The binder, a nanobody, covered a surface of β-strands and adjoining loops on a DUF6984 domain-containing protein from Betaproteobacteria. Aromatic and aliphatic side chains lay there among polar and charged ones. All structures and effects on binding were predicted by computer, and none was measured.

Target sequence: MRTLLDDEIPLLRRLLVLGGRQERTDHLLIEPLADGGMGSFRIGEFAAVRKLGYTAAEVHFSDADGILVTAVLNVDTQDQLFEVDVWKVDFSSLQRWPIEGAMASVPSSPLLLRTGSPPSEL

Starting nanobody: QVQLQESGGGLVQAGGSLRLSCAASGSIRGIRLMGWYRQAPGKQRELVAVIIGGIIQYADSVKGRFTISRDNAKNTVYLQMDSLRPEDTAVYYCNAAVYSSGYTQYWGQGTQVTVSS

Backbone model:
Amino acid sequence: MRTLLDDEIPLLRRLLVLGGRQERTDHLLIEPLADGGMGSFRIGEFAAVRKLGYTAAEVHFSDADGILVTAVLNVDTQDQLFEVDVWKVDFSSLQRWPIEGAMASVPSSPLLLRTGSPPSEL
Amino acid sequence: QVQLQESGGGLVQAGGSLRLSCAASGSIRGIRLMGWYRQAPGKQRELVAVIIGGIIQYADSVKGRFTISRDNAKNTVYLQMDSLRPEDTAVYYCNAAVYSSGYTQYWGQGTQVTVSS
């Protein structure tokens, strides 16, 4: 386990803002996941039995090679930060962590997500 | 539990066209991204095209020849493949990325596309 590197912080900070989360980043302990170098990491106690609760936020950015990357912030069933799951769509290693202005959230017309909201504003 | 069913593969001459379809069923509410990947004999599986919301990414090798599209009402993605070349010969796999209990990927069984010269 280790603290976040400076290059990793903008992604998590943006996800926290989009997810309405207030956690500070400067003392979070993380463990990188074995995902082929795409950049996923678990947050907090790695060895504890924890269950995924929900996804709080999603962003997209382009890697240095122009390939689309998607990242989500997951929260456990105890409402604690659980992981940042990073997926580069060609499965190659992440070449560059994004800066604050280089990330976009999911557009206002989400792909198949129906939350059961009739009459739906979405 | 997402199931993906590909169709539309086959044998075609160079310069020809095919349209692949992939229908998603099961617990589809969490699907965020759908797309197509391909694997030629002796090679690693590679990106062809993906769609998430209104954002589309193509592999450079297929830009201008292939078009991905989606029918949200049918939870189906299509790959229109024009100006086919022998190097497009591969098994084409449908992929869906789901976020409902983590970010999980599902794969179809694949459909063979063979482009003869």

Numbering ran sequentially along each chain, without an antibody scheme. At the start, binder Leu33 in CDR1 and Ala97, Tyr103 and Gln105 in CDR3 gathered around target Trp87. Framework residues met the target loop from Val89 to Phe91, CDR2 lay against target His60 and Leu68, and binder Arg32 formed a salt bridge with target Glu58. Every change was made in the binder, and each candidate was compared with its parent, the best design up to that point.

## Candidate 1: positions 30 and 50

Gly30Ser/Val50Tyr altered a CDR1 glycine with no lasting target contact and a CDR2 valine that rested on target Val89. The candidate ranked worse than the starting design and was dropped. It could not be placed reliably on the target, so its contacts were unknown. A tyrosine ring may have been too bulky beside Val89, though the serine could also have contributed.

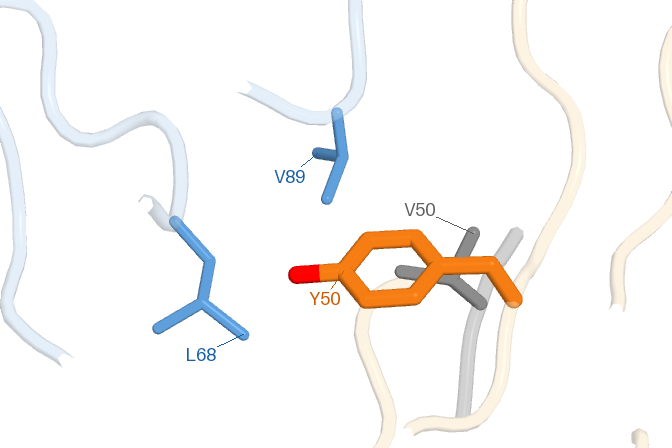
Val50Tyr near target Leu68 and Val89, with the old side chain in gray, the new one in orange and target residues in blue. In every panel, a dashed line is a polar contact in that particular model; the text follows the consensus of the predictions, so the two can differ.

## Candidate 2: positions 33 and 95

In Leu33Thr/Asn95Asp, the outgoing CDR1 leucine had packed against target Trp87, which the CDR3 asparagine only grazed. Computed binding went down, and the parent stayed. No dependable binding geometry emerged. One possible cost was the charge of aspartate, which is hard to accommodate beside a nonpolar ring, but neither change was tested alone.

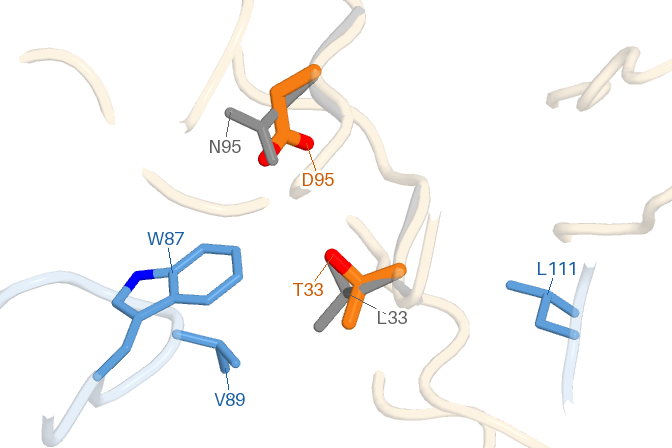
Leu33Thr/Asn95Asp laid onto the parent's pose, with target Trp87, Val89 and Leu111.

## Candidate 3: positions 99 and 101

Tyr99Gly/Ser101Thr fell within CDR3, where the tyrosine lay on target Thr55 and Val72 and the serine brushed target Leu52. The pair was predicted to be deleterious and was set aside. The modelled complex was too uncertain to read contacts from. Glycine removes the whole ring and loosens the backbone, so lost packing and a more flexible loop were plausible causes.

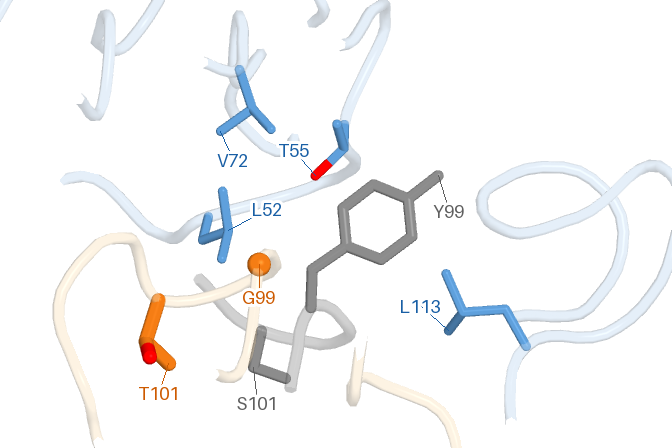
Tyr99Gly/Ser101Thr with target Leu52, Thr55, Val72 and Leu113.

## Candidate 4: positions 33 and 53

Leu33Met/Gly53Trp replaced the leucine on target Trp87 and a CDR2 glycine that had no regular partner. The result was predicted to be neutral, so the parent was retained. Met33 still met Trp87, while Trp53 hydrogen-bonded to target Glu58 and leaned on target Pro107. The binder shifted, however, and its Tyr37 stopped packing against target Val89, so gains and losses may have cancelled.

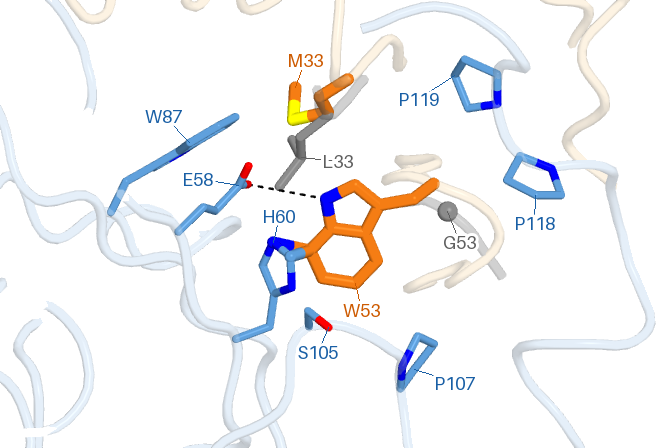
Leu33Met/Gly53Trp among target residues including Glu58, His60, Trp87 and Pro107.

## Candidate 5: positions 29 and 55

Before Arg29Pro/Ile55Thr, the CDR1 arginine skimmed target Leu112 and Leu113, and the CDR2 isoleucine sat on target His60 and Leu68. This candidate ranked about level with the parent and was not adopted. In a shifted pose, Pro29 made no persistent contact and Thr55 kept both of the isoleucine's partners. Threonine is also β-branched, which perhaps let it fill a similar role.

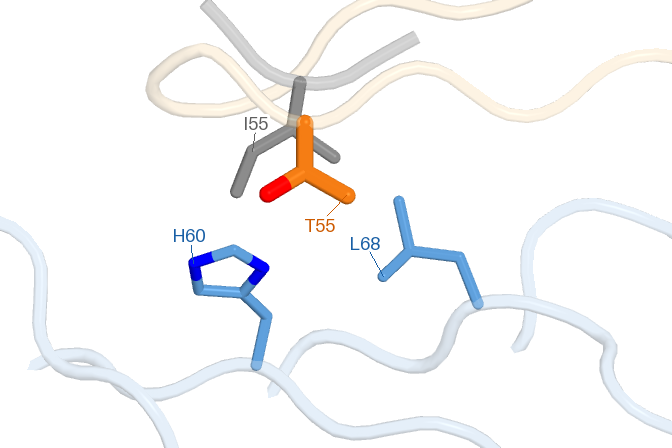
Ile55Thr beside target His60 and Leu68.

## Candidate 6: positions 31 and 101

Ile31Ser/Ser101Glu changed two residues with only glancing contacts, the CDR1 isoleucine at target Leu112 and the CDR3 serine at target Leu52. It underperformed in silico and was discarded. No trustworthy pose was obtained, and such faint original contacts did not explain the loss. The isoleucine may have helped shape CDR1, or the glutamate may have been repelled by acidic target residues.

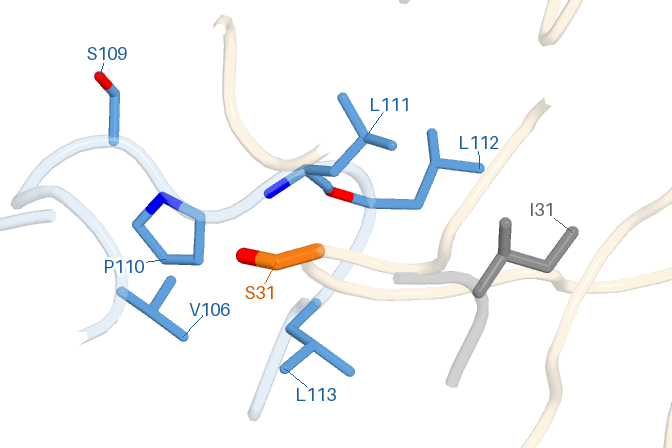
Ile31Ser laid onto the parent's pose, with target Val106 and Ser109 through Leu113.

## Candidate 7: position 50

Val50Leu, on its own, lengthened the CDR2 side chain that touched target Val89. The change was computed to be unfavorable, and valine stayed. The binder's placement became uncertain. Since leucine is also hydrophobic, shape was the likelier problem, and together with the earlier tyrosine this suggested little spare room beside Val89.

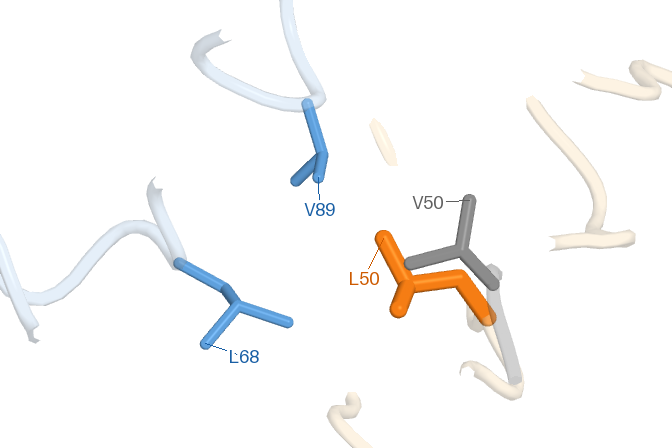
Val50Leu next to target Leu68 and Val89.

## Candidate 8: position 55

Ile55Pro put a proline into CDR2 where isoleucine had contacted target His60 and Leu68. Computed binding was essentially unchanged, and the starting design remained the parent. Pro55 kept only His60, but as the binder moved, its Ile52 reached target Leu68 and its Ile51 met target Leu111. These neighbors apparently made up for the lost packing.

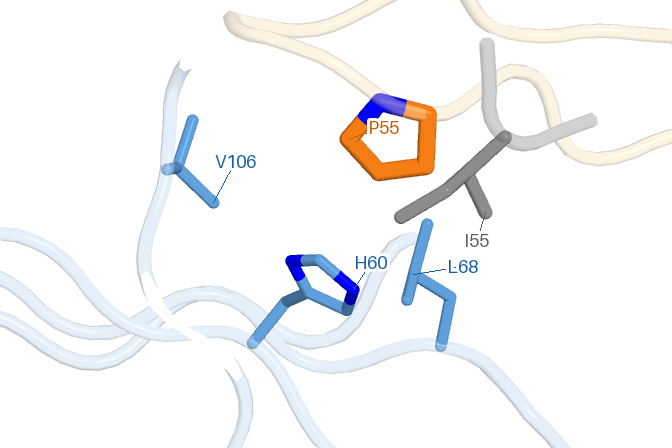
Ile55Pro with target His60, Leu68 and Val106.

## Candidate 9: positions 52 and 97

Ile52Leu/Ala97Val involved a CDR2 isoleucine resting on target His60 and a CDR3 alanine against target Trp87. The candidate ranked better and became the parent. The binder settled differently, with Leu52 now on target Val106 and Val97 still on Trp87. Valine may have filled the space beside the indole more completely, or leucine's different branching may have improved the fit; the two effects were not separated.

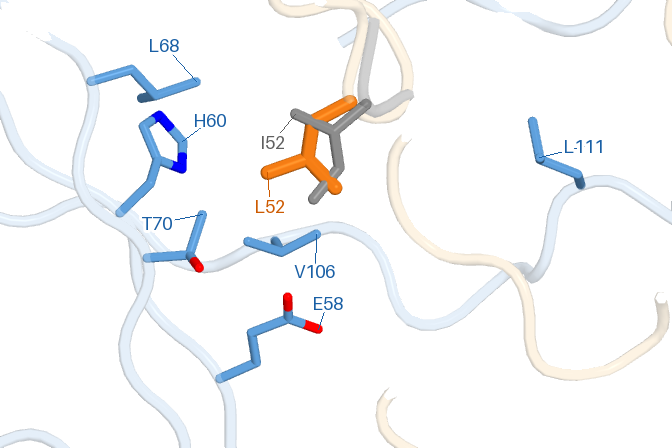
Ile52Leu amid target Glu58, His60, Leu68, Thr70, Val106 and Leu111.

## Candidate 10: position 103

Tyr103His exchanged the CDR3 ring that, in the new parent, lay against target Asp85 and Trp87. Computed binding went up sharply, and the change was carried forward.

His103 preserved that packing, added target Asp35, and formed hydrogen bonds to target Asp85 and the backbone of target Val86. The pose also adjusted, so that binder Arg32 packed against target Val72 and hydrogen-bonded to the backbones of target Thr70 and Asp85. The compact imidazole, with hydrogen-bonding nitrogens in the ring itself, probably suited a spot where a carboxylate adjoined a tryptophan. Part of the gain may have come indirectly, through the better seating of Arg32.

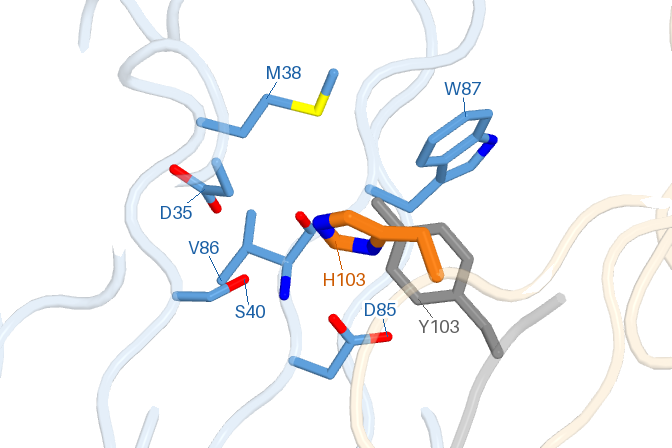
Tyr103His with target Asp35, Met38, Ser40, Asp85, Val86 and Trp87.

## Candidate 11: position 102

Gly102Asn added a side chain to a CDR3 residue whose backbone hydrogen-bonded to target Glu83. It performed much like the parent in silico, so glycine was kept. Asn102 made the same backbone bond. Binder His103 gained a backbone bond to target Asp85, while binder Ser101 lost its packing on target Phe82. Because position 102 bound through its main chain, the added side chain seemed to matter little.

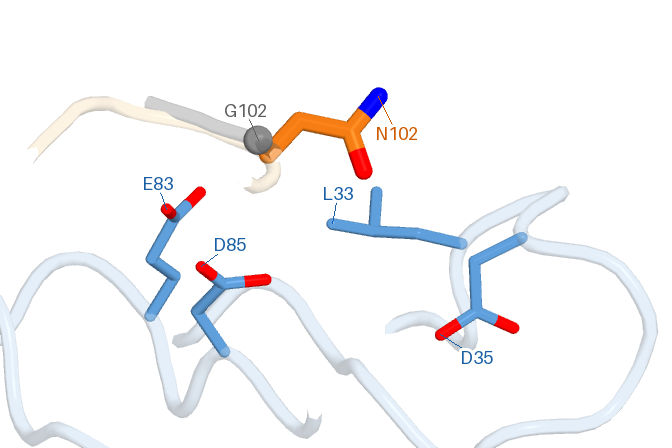
Gly102Asn near the target's Leu33, Asp35, Glu83 and Asp85.

## Candidate 12: positions 33 and 95

Leu33Ala/Asn95Leu shortened the CDR1 residue on target Trp87 and replaced a CDR3 asparagine that by then had no stable contact. The combination was predicted to be beneficial and became the next parent.

Ala33 still touched Trp87, and Leu95 reached target Phe91. Binder Arg32 gained packing on Trp87 and another hydrogen bond to target Thr70, but gave up its bond to the backbone of target Asp85. Binder Gln57 picked up target Val89, and binder Gln105 left Trp87. Leucine plausibly offered Phe91 a nonpolar partner while alanine made room for the arginine, although neither could be credited individually.

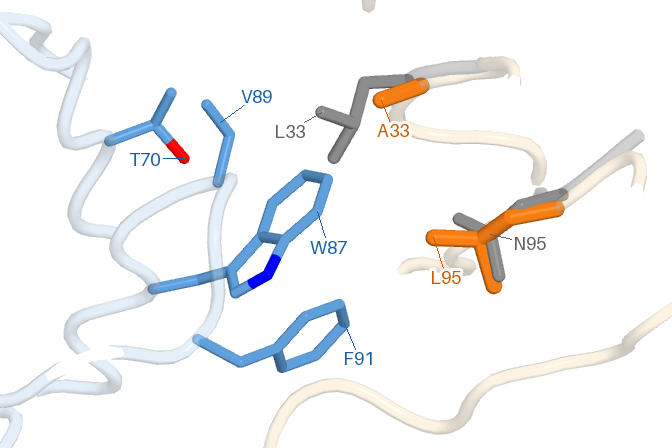
Leu33Ala/Asn95Leu with target Thr70, Trp87, Val89 and Phe91.

## Candidate 13: positions 32 and 100

Arg32Lys/Ser100Tyr came next. The CDR1 arginine formed salt bridges with target Glu58 and Asp85, hydrogen-bonded to target Thr70 and lay against target Val72 and Trp87; the CDR3 serine's backbone bonded to target Asn74. The candidate ranked far worse and was rejected.

In the altered pose, Lys32 held only the Glu58 bridge. Tyr100 lost the Asn74 bond and merely grazed target Leu52, and binder Tyr99 came away from Glu58. Positive charge alone appeared insufficient, as lysine's amine cannot span several partners the way a flat guanidinium can. The bulky new tyrosine may also have displaced CDR3.

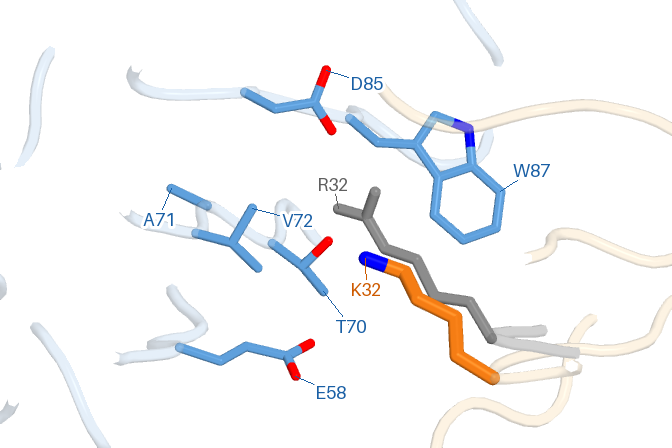
Arg32Lys facing target Glu58, Thr70, Ala71, Val72, Asp85 and Trp87.

## Candidate 14: positions 32 and 105

Arg32Tyr/Gln105Ile replaced the arginine between target Glu58 and Asp85, along with a CDR3 glutamine on target Phe91. This was computed to be strongly unfavorable, leaving the parent in place. Ile105 maintained the Phe91 contact, but Tyr32 only brushed target Thr70 and Trp87. The binder moved and gained some packing through Leu95 and His103, while its Ser101 lost a hydrogen bond to target Glu83. The likeliest cause was that an uncharged ring could not replace the salt bridges.

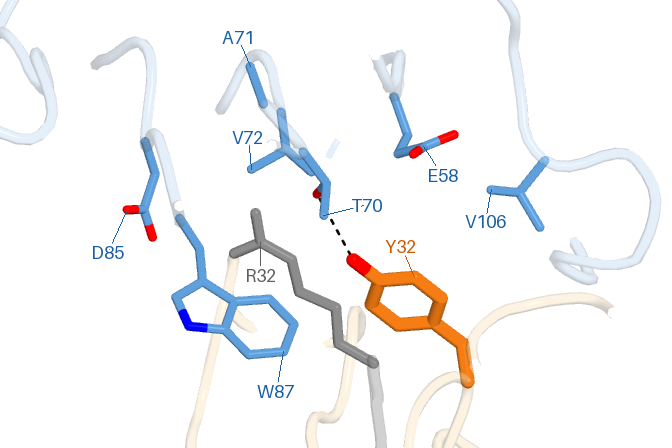
Arg32Tyr among target residues including Glu58, Thr70, Asp85 and Trp87.

## Candidate 15: positions 32 and 103

Arg32Leu/His103Ser changed two residues that both bonded to target Asp85 and packed against target Trp87. Computed binding dropped steeply, and neither change was kept. Leu32 made only slight contact with target Glu58 and Thr70. Ser103 still hydrogen-bonded to Asp85 but no longer covered Trp87. As the pose changed, binder Leu52 reached Trp87 and binder Ser100 lost its bond to target Asn74. Loss of charge pairing and loss of ring packing could both have contributed.

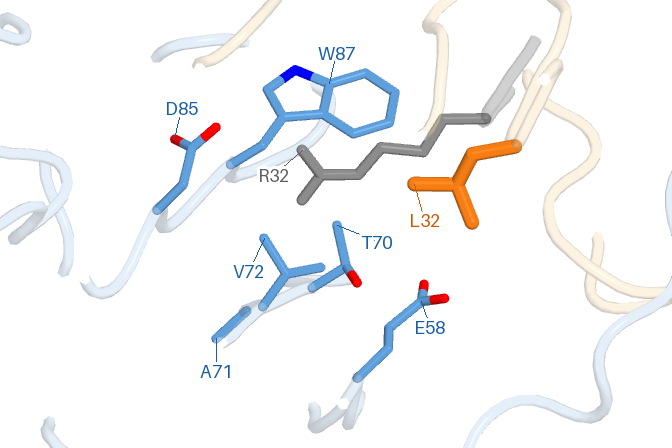
Arg32Leu with target Glu58, Thr70, Ala71, Val72, Asp85 and Trp87.

## Candidate 16: positions 30 and 99

Gly30Ser/Tyr99Phe altered the CDR1 glycine, still without a steady partner, and the CDR3 tyrosine that packed against target Thr55, Glu58 and Val72 and hydrogen-bonded to Glu58. It underperformed in silico by a wide margin, and the parent stood.

Ser30 found no lasting contact. In a shifted pose, Phe99 lay on target Thr70, Val72 and Trp87, while binder Arg32 lost its Asp85 salt bridge, its Val72 packing and a hydrogen bond to Thr70. The tyrosine hydroxyl may have tethered the ring to Glu58 and kept it out of the arginine's site. An effect of serine on the CDR1 backbone could not be excluded.

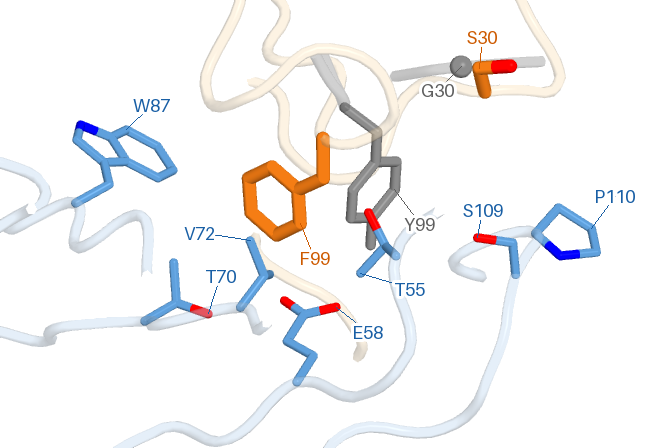
Gly30Ser/Tyr99Phe near target residues including Thr55, Glu58, Thr70, Val72 and Trp87.

## The resulting design

Candidate 12 was the best overall. It carried Leu33Ala/Ile52Leu/Asn95Leu/Ala97Val/Tyr103His, ranked far better than the start and had a confidently predicted interface.

Final sequence: QVQLQESGGGLVQAGGSLRLSCAASGSIRGIRAMGWYRQAPGKQRELVAVILGGIIQYADSVKGRFTISRDNAKNTVYLQMDSLRPEDTAVYYCLAVVYSSGHTQYWGQGTQVTVSS

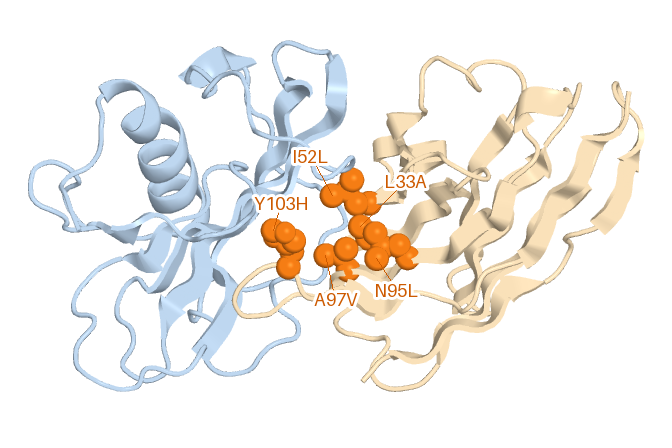
The whole final complex, with the target in pale blue, the binder in pale orange and side chains that differ from the start as orange spheres.

## What the predictions favored

The predictions favored a binder that satisfied the acidic residues on the target's strands while also covering target Trp87. Arginine at binder position 32 did both, bridging target Glu58 and Asp85. Histidine at 103, the only lone change to bring a gain, bonded to Asp85 and lay on Trp87. Tyrosine at 99 supplied packing and a hydroxyl for Glu58, and binder residues 100 to 102 added hydrogen bonds to target Asn74 and Glu83.

Around this polar center, the models preferred nonpolar side chains of fitting size: binder Ala33 and Val97 on target Trp87, Leu95 on target Phe91, Val50 on target Val89, and Leu52, which ended on target Leu68 and Thr70. Framework Tyr37, Leu47 and Trp107 covered the target loop from Val89 to Phe91. Binder positions 29, 53, 55 and 102 tolerated the changes tried, without predicted benefit.

The computed results argued against enlarging binder Val50, replacing Arg32 even with lysine, and removing the ring or hydroxyl of Tyr99. More tentatively, they disfavored acidic side chains at 95 and 101 and serine at 30 and 31. Apart from Val50, these cautions rested on paired changes, so the blame on any one position remained an inference.